# Side-chain replacements in a minibinder against a TrpR-like protein

Target, the TrpR-like protein YerC/YecD from Candidatus Shapirobacteria (possibly a single domain): MIKVMQLSKRKVISKTPNQFFNFLYQLVADIRNPREAESLLKDLLKPVELKMVARRLAVVYWLDQNRSYNEIKKGLSVSTATVATLAKQLKEKKGFAIALEKIKAEEWAGRWAQKISHKFKIRP

Starting binder, 67 residues: EESEEEREKEERIREAAMRVRRKLRAFILDQLEEGEISAEEAERMDRKVFREVEEMLRFFLEAVRAQ

Predicted starting complex, target first:
């Protein structure tokens, strides 16, 4: 009886099965538009968690724009340690480089769409 | 005759053009759904957008191939 109760308490400490990480990765790869992504992210993440994820991306974006650490700290309310960690990650790993490439492509497309919409009086 | 590097740049330019076209189509659809333009006007705008994006695409592809 005592052993069974101890095992029950330890089973409360669980880890996420690998299959759900794979579901998450595949789900992100399957998203087709920003409206769908917004709905999913808002259901998966609490508001504070989503804000933290967006802030990490903003730090990386400003680092890529060659803003100073001091400028980033003040503008985004993050520590020097956070900026340094993200700068190292951007330099050494591929995830943020992929994100920046996609963000820049979308920004470029936005500028052209704006020009063309004005030419043909298409409201953005 | 085309290098692998040149082919990759051309593919990125084509992807960029598709992004531009998608954004412009969304603008047109929004105006149609709000009743600001007719279906005929939306089709006419879409054809103009298609031509303009194709001109932009050709311009950038020619620039890559020239150098």
């Amino acid at each position: 009886m005592i052993k069974v109760m101890q095992l029950s308490k330890r089973k409360v400490i669980s880890k996420t099965p690998n299959q759900f990480f794979n579901f998450l990765y595949q789900l992100v790869a399957d998203i087709r538009n920003p409206r769908e992504a917004e709905s999913l992210l808002k259901d998966l993440l609490k508001p504070v968690e989503l804000k933290m994820v967006a802030r990490r991306l903003a730090v990386v974006y400003w680092l890529d724009q060659n803003r100073s650490y001091n400028e980033i700290k003040k503008g985004l309310s993050v520590s020097t340690a956070t900026v340094a960690t993200l700068a190292k990650q951007l330099k050494e790993k591929k995830g943020f480089a992929i994100a920046l490439e996609k963000i820049k492509a979308e920004e470029w497309a936005g500028r052209w769409a704006q020009k063309i919409s004005h030419k043909f009086k298409i409201r953005p | 005759e085309e290098s692998e590097e040149e082919r990759e740049k051309e593919e990125r330019i084509r992807e960029a053009a598709m992004r531009v076209r998608r954004k412009l189509r969304a603008f047109i659809l929004d105006q149609l759904e709000e009743g600001e333009i007719s279906a005929e006007e939306a089709e006419r705008m879409d054809r103009k957008v298609f031509r303009e994006v194709e001109e932009m695409l050709r311009f950038f592809l020619e620039a890559v191939r020239a150098q």

The site is the target's C-terminal helix and the tail that follows it, from Glu101 to Pro124. It mixes small residues (Ala105, Ala109, Ala113), large hydrophobic ones (Trp108, Trp112, Ile116, Phe120, Ile122) and charges. The binder meets it with two helices.

Nothing here is measured in the laboratory; all structures and outcomes are computed. Each candidate is made from, and compared with, the parent sequence, meaning the best design up to that point.

## Lysine 23 to proline, glutamate 36 to aspartate

Relative to the parent sequence, these replacements make the predicted interaction much weaker. Binder Lys23 lies against target Ala109, Gly110 and Ala113 and forms a salt bridge with Glu106, while binder Glu36, in a loop, only grazes Arg123. The candidate cannot be placed reliably. Proline removes the charge and probably distorts the first helix, though Asp36 may contribute.

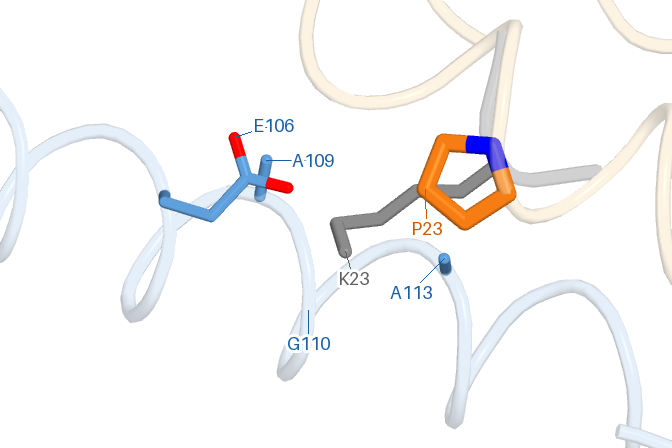
Lysine 23 to proline, overlaid on the parent's pose, with the old side chain gray, the new one orange and target Glu106, Ala109, Gly110 and Ala113 blue. The close-ups each come from a single predicted structure, whose polar contacts are dashed; some don't hold up in repeat predictions, and the text doesn't count them.

## Valine 20 to leucine, methionine 56 to alanine

The binder bearing Leu20 and Ala56 is predicted to fall far short of the parent sequence. Binder Val20 sits against target Ala109, Trp112 and Ala113, and Met56 covers Trp108 and Trp112. No dependable pose emerges. Leucine may crowd the first spot while alanine leaves the tryptophans less covered.

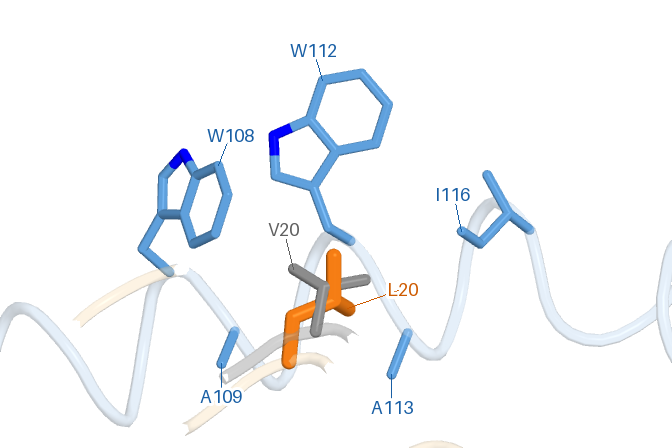
Valine 20 to leucine, beside target Trp108, Ala109, Trp112, Ala113 and Ile116.

## Aspartate 30 to serine

Between the Ser30 candidate and the parent sequence, the candidate is predicted to bind more weakly. Binder Asp30 has no consistent target contact and the new pose is uncertain, so contacts do not explain the loss.

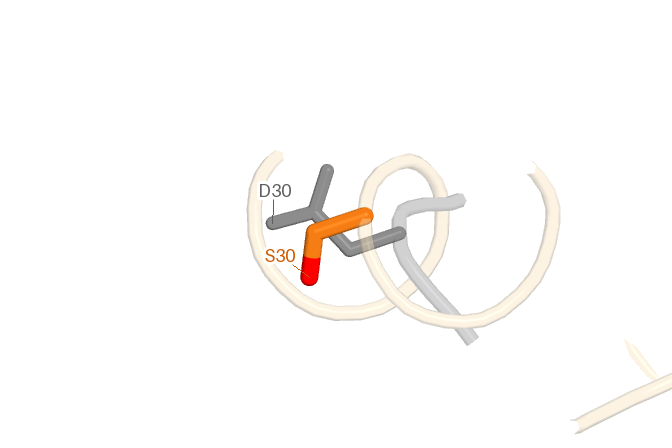
Aspartate 30 to serine, with no target residue near enough to draw.

## Arginine 19 to leucine, glutamine 31 to glutamate, glutamate 34 to leucine

These replacements leave a much weaker binder in the prediction. Binder Arg19, although near the like charge of target Lys102, pairs with Glu106 and rests on Ala105 and Ala109. Binder Gln31 touches Arg123, and Glu34 has no regular partner. The candidate's position is unresolved, and the missing salt bridge is one plausible cause.

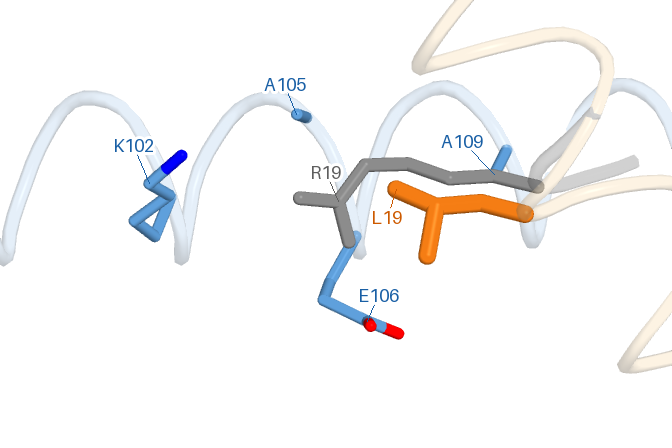
Arginine 19 to leucine, beside target Lys102, Ala105, Glu106 and Ala109.

## Leucine 57 to glutamate

Glu57 in the binder is expected to leave affinity about the same. Neither side chain keeps contact with the target, which probably explains why a charge is tolerated here. The parent sequence is retained.

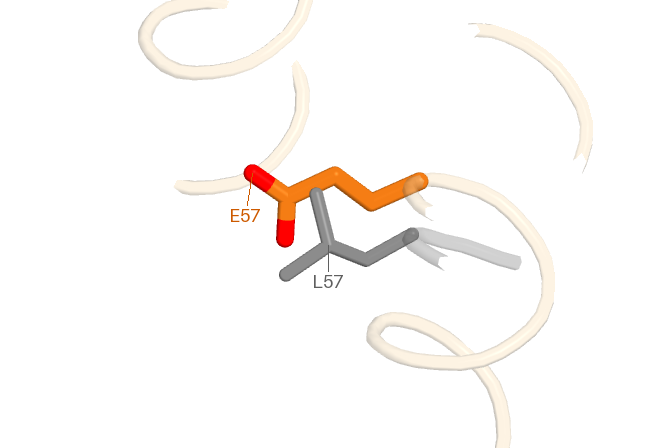
Leucine 57 to glutamate, with no target residue near enough to draw.

## Arginine 12 to phenylalanine, phenylalanine 27 to asparagine

Relative to the parent sequence, this pair makes the predicted interaction much stronger. Binder Arg12 only brushes target Glu101, whereas Phe12 lies against Lys104, Ala105 and Trp108, plausibly extending the hydrophobic interface. The smaller Asn27 keeps target Arg123 and Pro124 but gives up Ser117 and Ile122. Their separate shares are unknown, and both are carried forward.

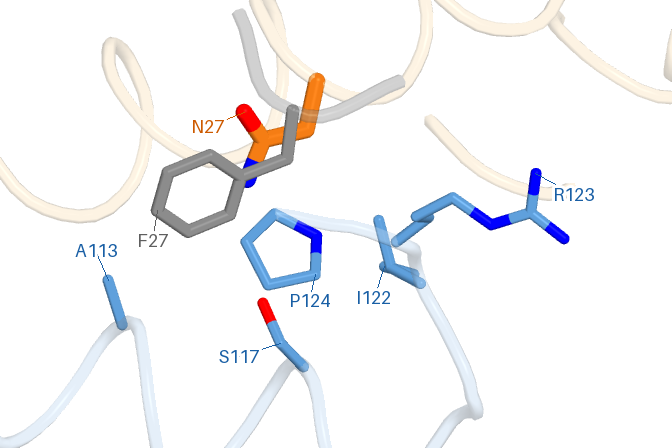
Phenylalanine 27 to asparagine, beside target Ala113, Ser117, Ile122, Arg123 and Pro124.

## Phenylalanine 12 to lysine

The binder bearing Lys12 is predicted to underperform the parent sequence by a wide margin. Packing against target Lys104, Ala105 and Trp108 disappears, leaving a glancing contact with Glu101. This single replacement suggests that the ring's broad nonpolar surface is worth more than a positive charge near that glutamate.

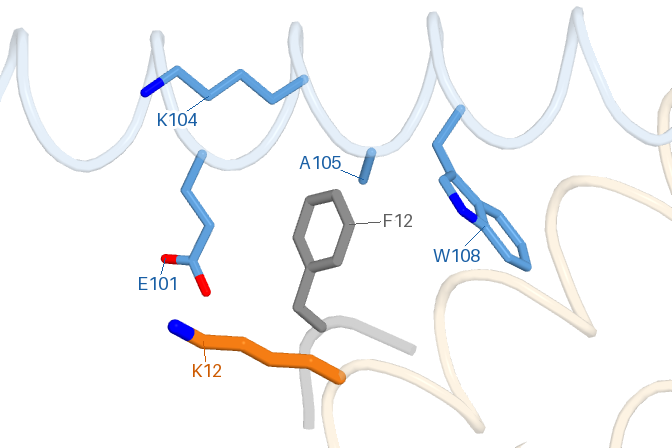
Phenylalanine 12 to lysine, beside target Glu101, Lys104, Ala105 and Trp108.

## Arginine 19 to glutamate, asparagine 27 to glycine, phenylalanine 60 to valine

Of this candidate and the parent sequence, the candidate is predicted to bind far more weakly. It has no reliable pose, and each replacement could contribute. Binder Glu19 would face target Glu106 with a like charge. Gly27 removes the side chain touching Arg123 and Pro124, and Val60 offers less surface to Trp108 and Trp112.

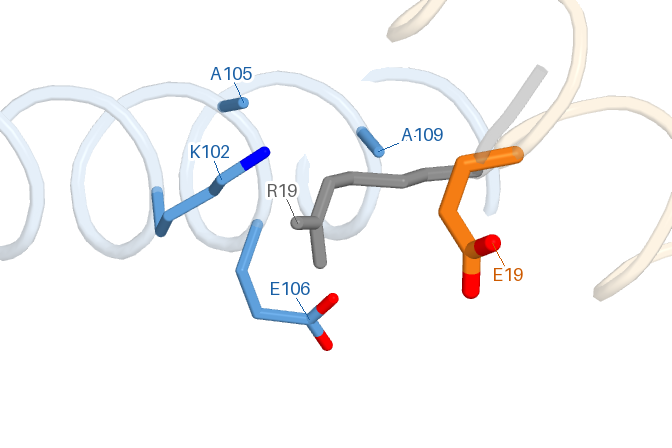
Arginine 19 to glutamate, beside target Lys102, Ala105, Glu106 and Ala109.

## Phenylalanine 12 to leucine, alanine 17 to methionine, glutamine 31 to isoleucine

This combination leaves the binder much weaker in the model. Binder Met17 gains packing on target Trp108, and Ile31 reaches Ile122 as well as Arg123. However, Leu12 holds none of the ring's contacts, Met56 leaves Trp108 and Asn27 leaves Arg123. The losses apparently outweigh the gains.

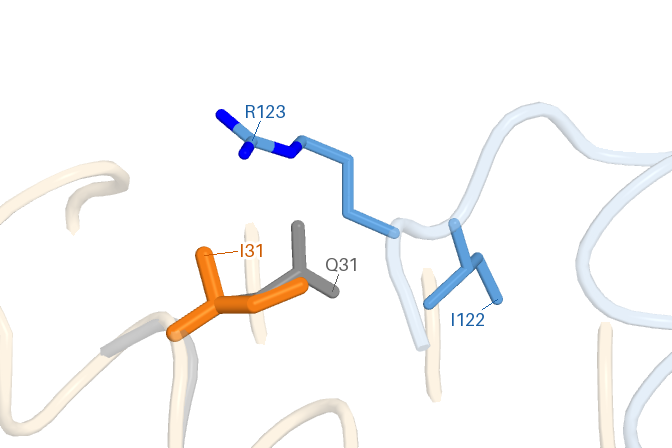
Glutamine 31 to isoleucine, with the parent overlaid on the new pose, beside target Ile122 and Arg123.

## Phenylalanine 12 to valine

Val12 in the binder is expected to lower affinity sharply. The candidate cannot be positioned with confidence. Valine is nonpolar but probably too short to span target Lys104, Ala105 and Trp108, so hydrophobicity alone seems insufficient.

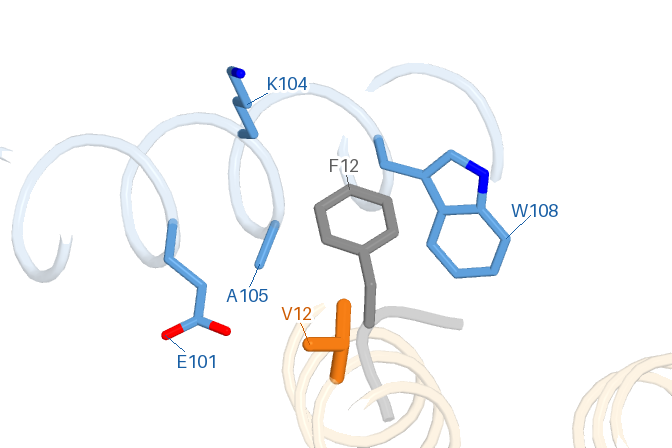
Phenylalanine 12 to valine, beside target Glu101, Lys104, Ala105 and Trp108.

## Alanine 17 to tryptophan, valine 20 to leucine, valine 53 to alanine

Relative to the parent sequence, these replacements make the predicted interaction weaker. Binder Trp17, despite its size, still only skims target Trp108. Leu20 adds a contact with Ile116, while Ala53 loses a faint one. Binder Arg19 also parts from Ala109, and Leu24 from Ser117, suggesting that added bulk disturbs the first helix's fit.

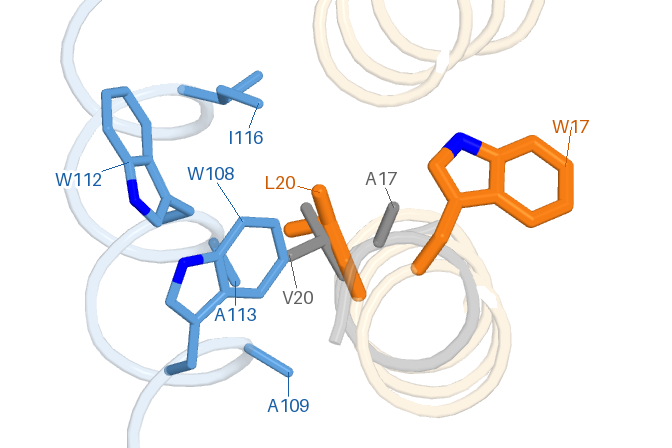
Valine 20 to leucine and alanine 17 to tryptophan, beside target Trp108, Ala109, Trp112, Ala113 and Ile116.

## Leucine 24 to phenylalanine, valine 49 to leucine, methionine 56 to tyrosine

The binder bearing these three larger residues is predicted to fare much worse than the parent sequence. Binder Phe24 adds contacts with target Phe120 and Ile122, and Leu49 reaches Phe120. Tyr56 trades Trp108 for Ile116 and hydrogen-bonds to Lys119. Yet binder Lys23 lifts off Gly110 and Ala113, and Asn27 off Arg123, so the bulk may prop the partners apart.

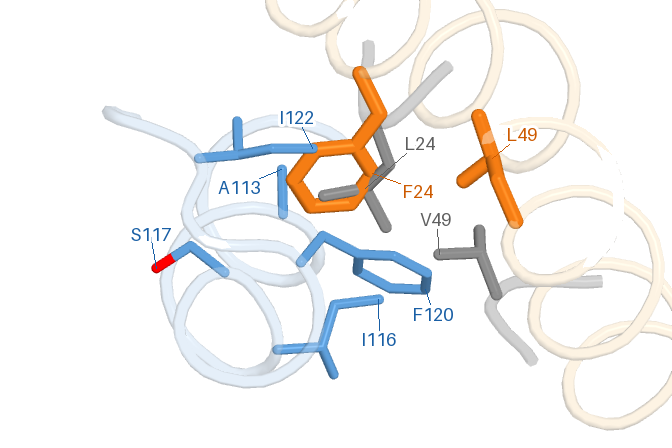
Leucine 24 to phenylalanine and valine 49 to leucine, beside target Ala113, Ile116, Ser117, Phe120 and Ile122.

## Alanine 16 to valine

Between the Val16 candidate and the parent sequence, the candidate is predicted to bind more tightly. Binder Ala16 touches only target Trp108, whereas valine also reaches Ala105 and Ala109, probably filling space above their short side chains. Binder Phe12 gains contact with Glu101, although Met56 and Phe60 lose Trp108. Val16 is carried forward.

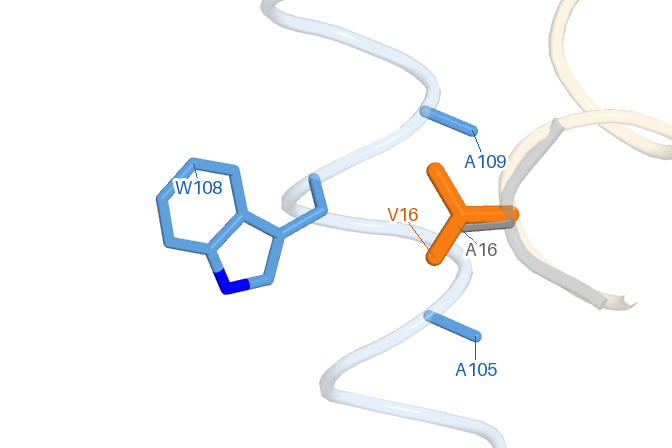
Alanine 16 to valine, beside target Ala105, Trp108 and Ala109.

## Phenylalanine 12 to leucine, glutamate 52 to methionine, methionine 56 to leucine

These replacements leave the binder with much weaker predicted binding. Binder Leu12 retains only a light touch on target Ala105. Met52 still meets Ile116 and Phe120 but cannot form glutamate's salt bridge with Lys119, and Leu56 keeps Trp112 while adding Ile116. Losing the ring, the charge pair or both could account for the drop.

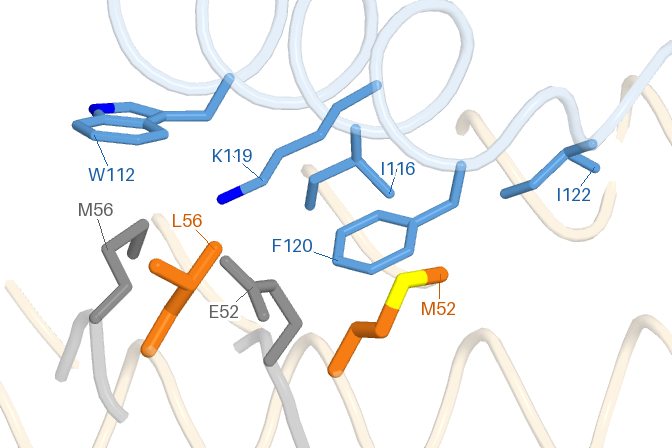
Glutamate 52 to methionine and methionine 56 to leucine, beside target Trp112, Ile116, Lys119, Phe120 and Ile122.

## Glutamine 31 to methionine, phenylalanine 60 to tyrosine

Met31 and Tyr60 in the binder are expected to lower affinity. Methionine gains target Ile122 but forfeits glutamine's hydrogen bond to the Arg123 backbone, and tyrosine touches Trp108 as well as Trp112. Elsewhere, binder Val20 loses Trp112, Glu52 loses Ile116, and Glu11 approaches the like-charged Glu101. These rearrangements may be the cost, but cannot be assigned to either replacement.

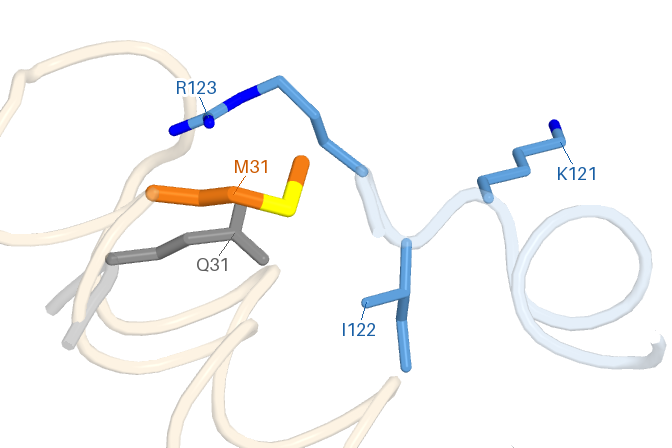
Glutamine 31 to methionine, beside target Lys121, Ile122 and Arg123.

## Valine 20 to alanine, glutamine 31 to methionine, valine 49 to serine

Relative to the parent sequence, this set makes the predicted interaction stronger. Binder Ala20 keeps target Ala109 and Trp112 but releases Ala113. Met31 again lies against Ile122 and Arg123, and Ser49 only grazes Ile116, Phe120 and Ile122. Binder Ala17 now reaches Trp112 and Val53 settles on Ile116, suggesting that smaller side chains allow a closer approach. No replacement can be credited alone, and all three are carried forward.

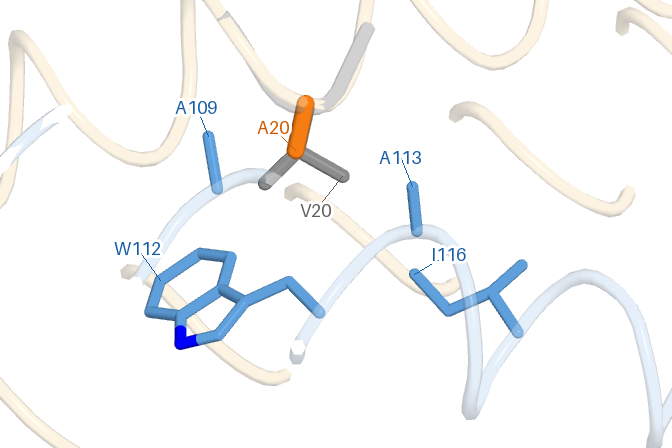
Valine 20 to alanine, beside target Ala109, Trp112, Ala113 and Ile116.

## Phenylalanine 12 to alanine, methionine 31 to glutamine, phenylalanine 60 to histidine

The binder bearing these replacements is predicted to underperform the parent sequence. Binder Gln31 keeps both of methionine's contacts and restores the hydrogen bond to the target's Arg123 backbone, while His60 touches Trp108 and Trp112. Ala12 has no lasting contact, and binder Glu15 slips off Ala105. The missing ring at position 12 is a likely contributor, though not isolated here.

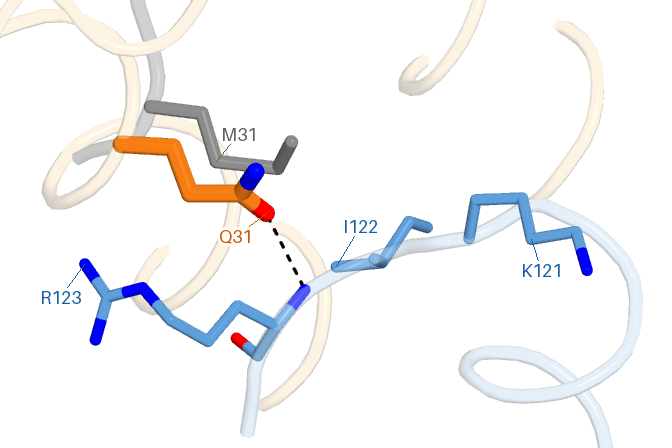
Methionine 31 to glutamine, beside target Lys121, Ile122 and Arg123.

## The resulting design

The best design carries Phe12, Val16, Ala20, Asn27, Met31 and Ser49. Its interface is modelled with confidence, and it is predicted to bind far better than the starting binder.

Final sequence: EESEEEREKEEFIREVAMRARRKLRANILDMLEEGEISAEEAERMDRKSFREVEEMLRFFLEAVRAQ

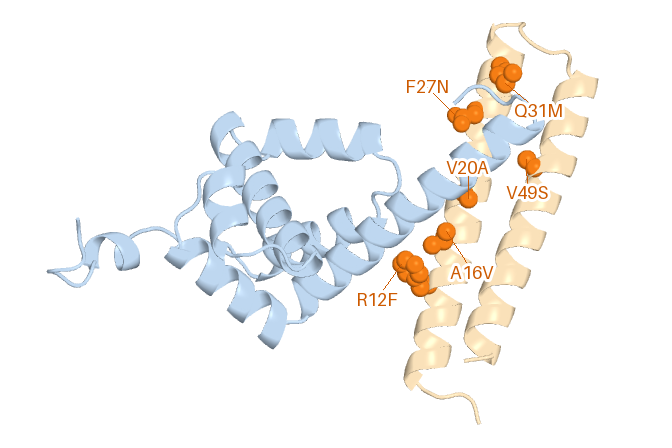
The final complex, with the target pale blue, the binder pale orange and side chains that differ from the start as orange spheres.

## What this target wants from a binder

The predictions most clearly favor phenylalanine at binder position 12, against target Lys104, Ala105 and Trp108, and valine over alanine at 16. With weaker evidence from combined replacements, they favor a small residue at 20, leucine at 24 against target Ala113, Ile116 and Ser117, and nonpolar cover for Trp112 from binder Met56 and Phe60. Binder Asn27, Ile28 and Met31 meet the target's tail, although methionine's own benefit is unresolved.

Charge pairs border this core in the final model: binder Glu15 with target Lys102, Arg19 and Lys23 with Glu106, Glu52 with Lys119, and Glu34 and Glu36 with Arg123.

The predictions argue against short or charged residues at binder position 12 and against serine at 30. They also disfavor combinations that put proline in the first helix, remove the salt bridges at 19, 23 or 52, or add bulk at 20, 24 and 49, even when the larger side chains make new contacts.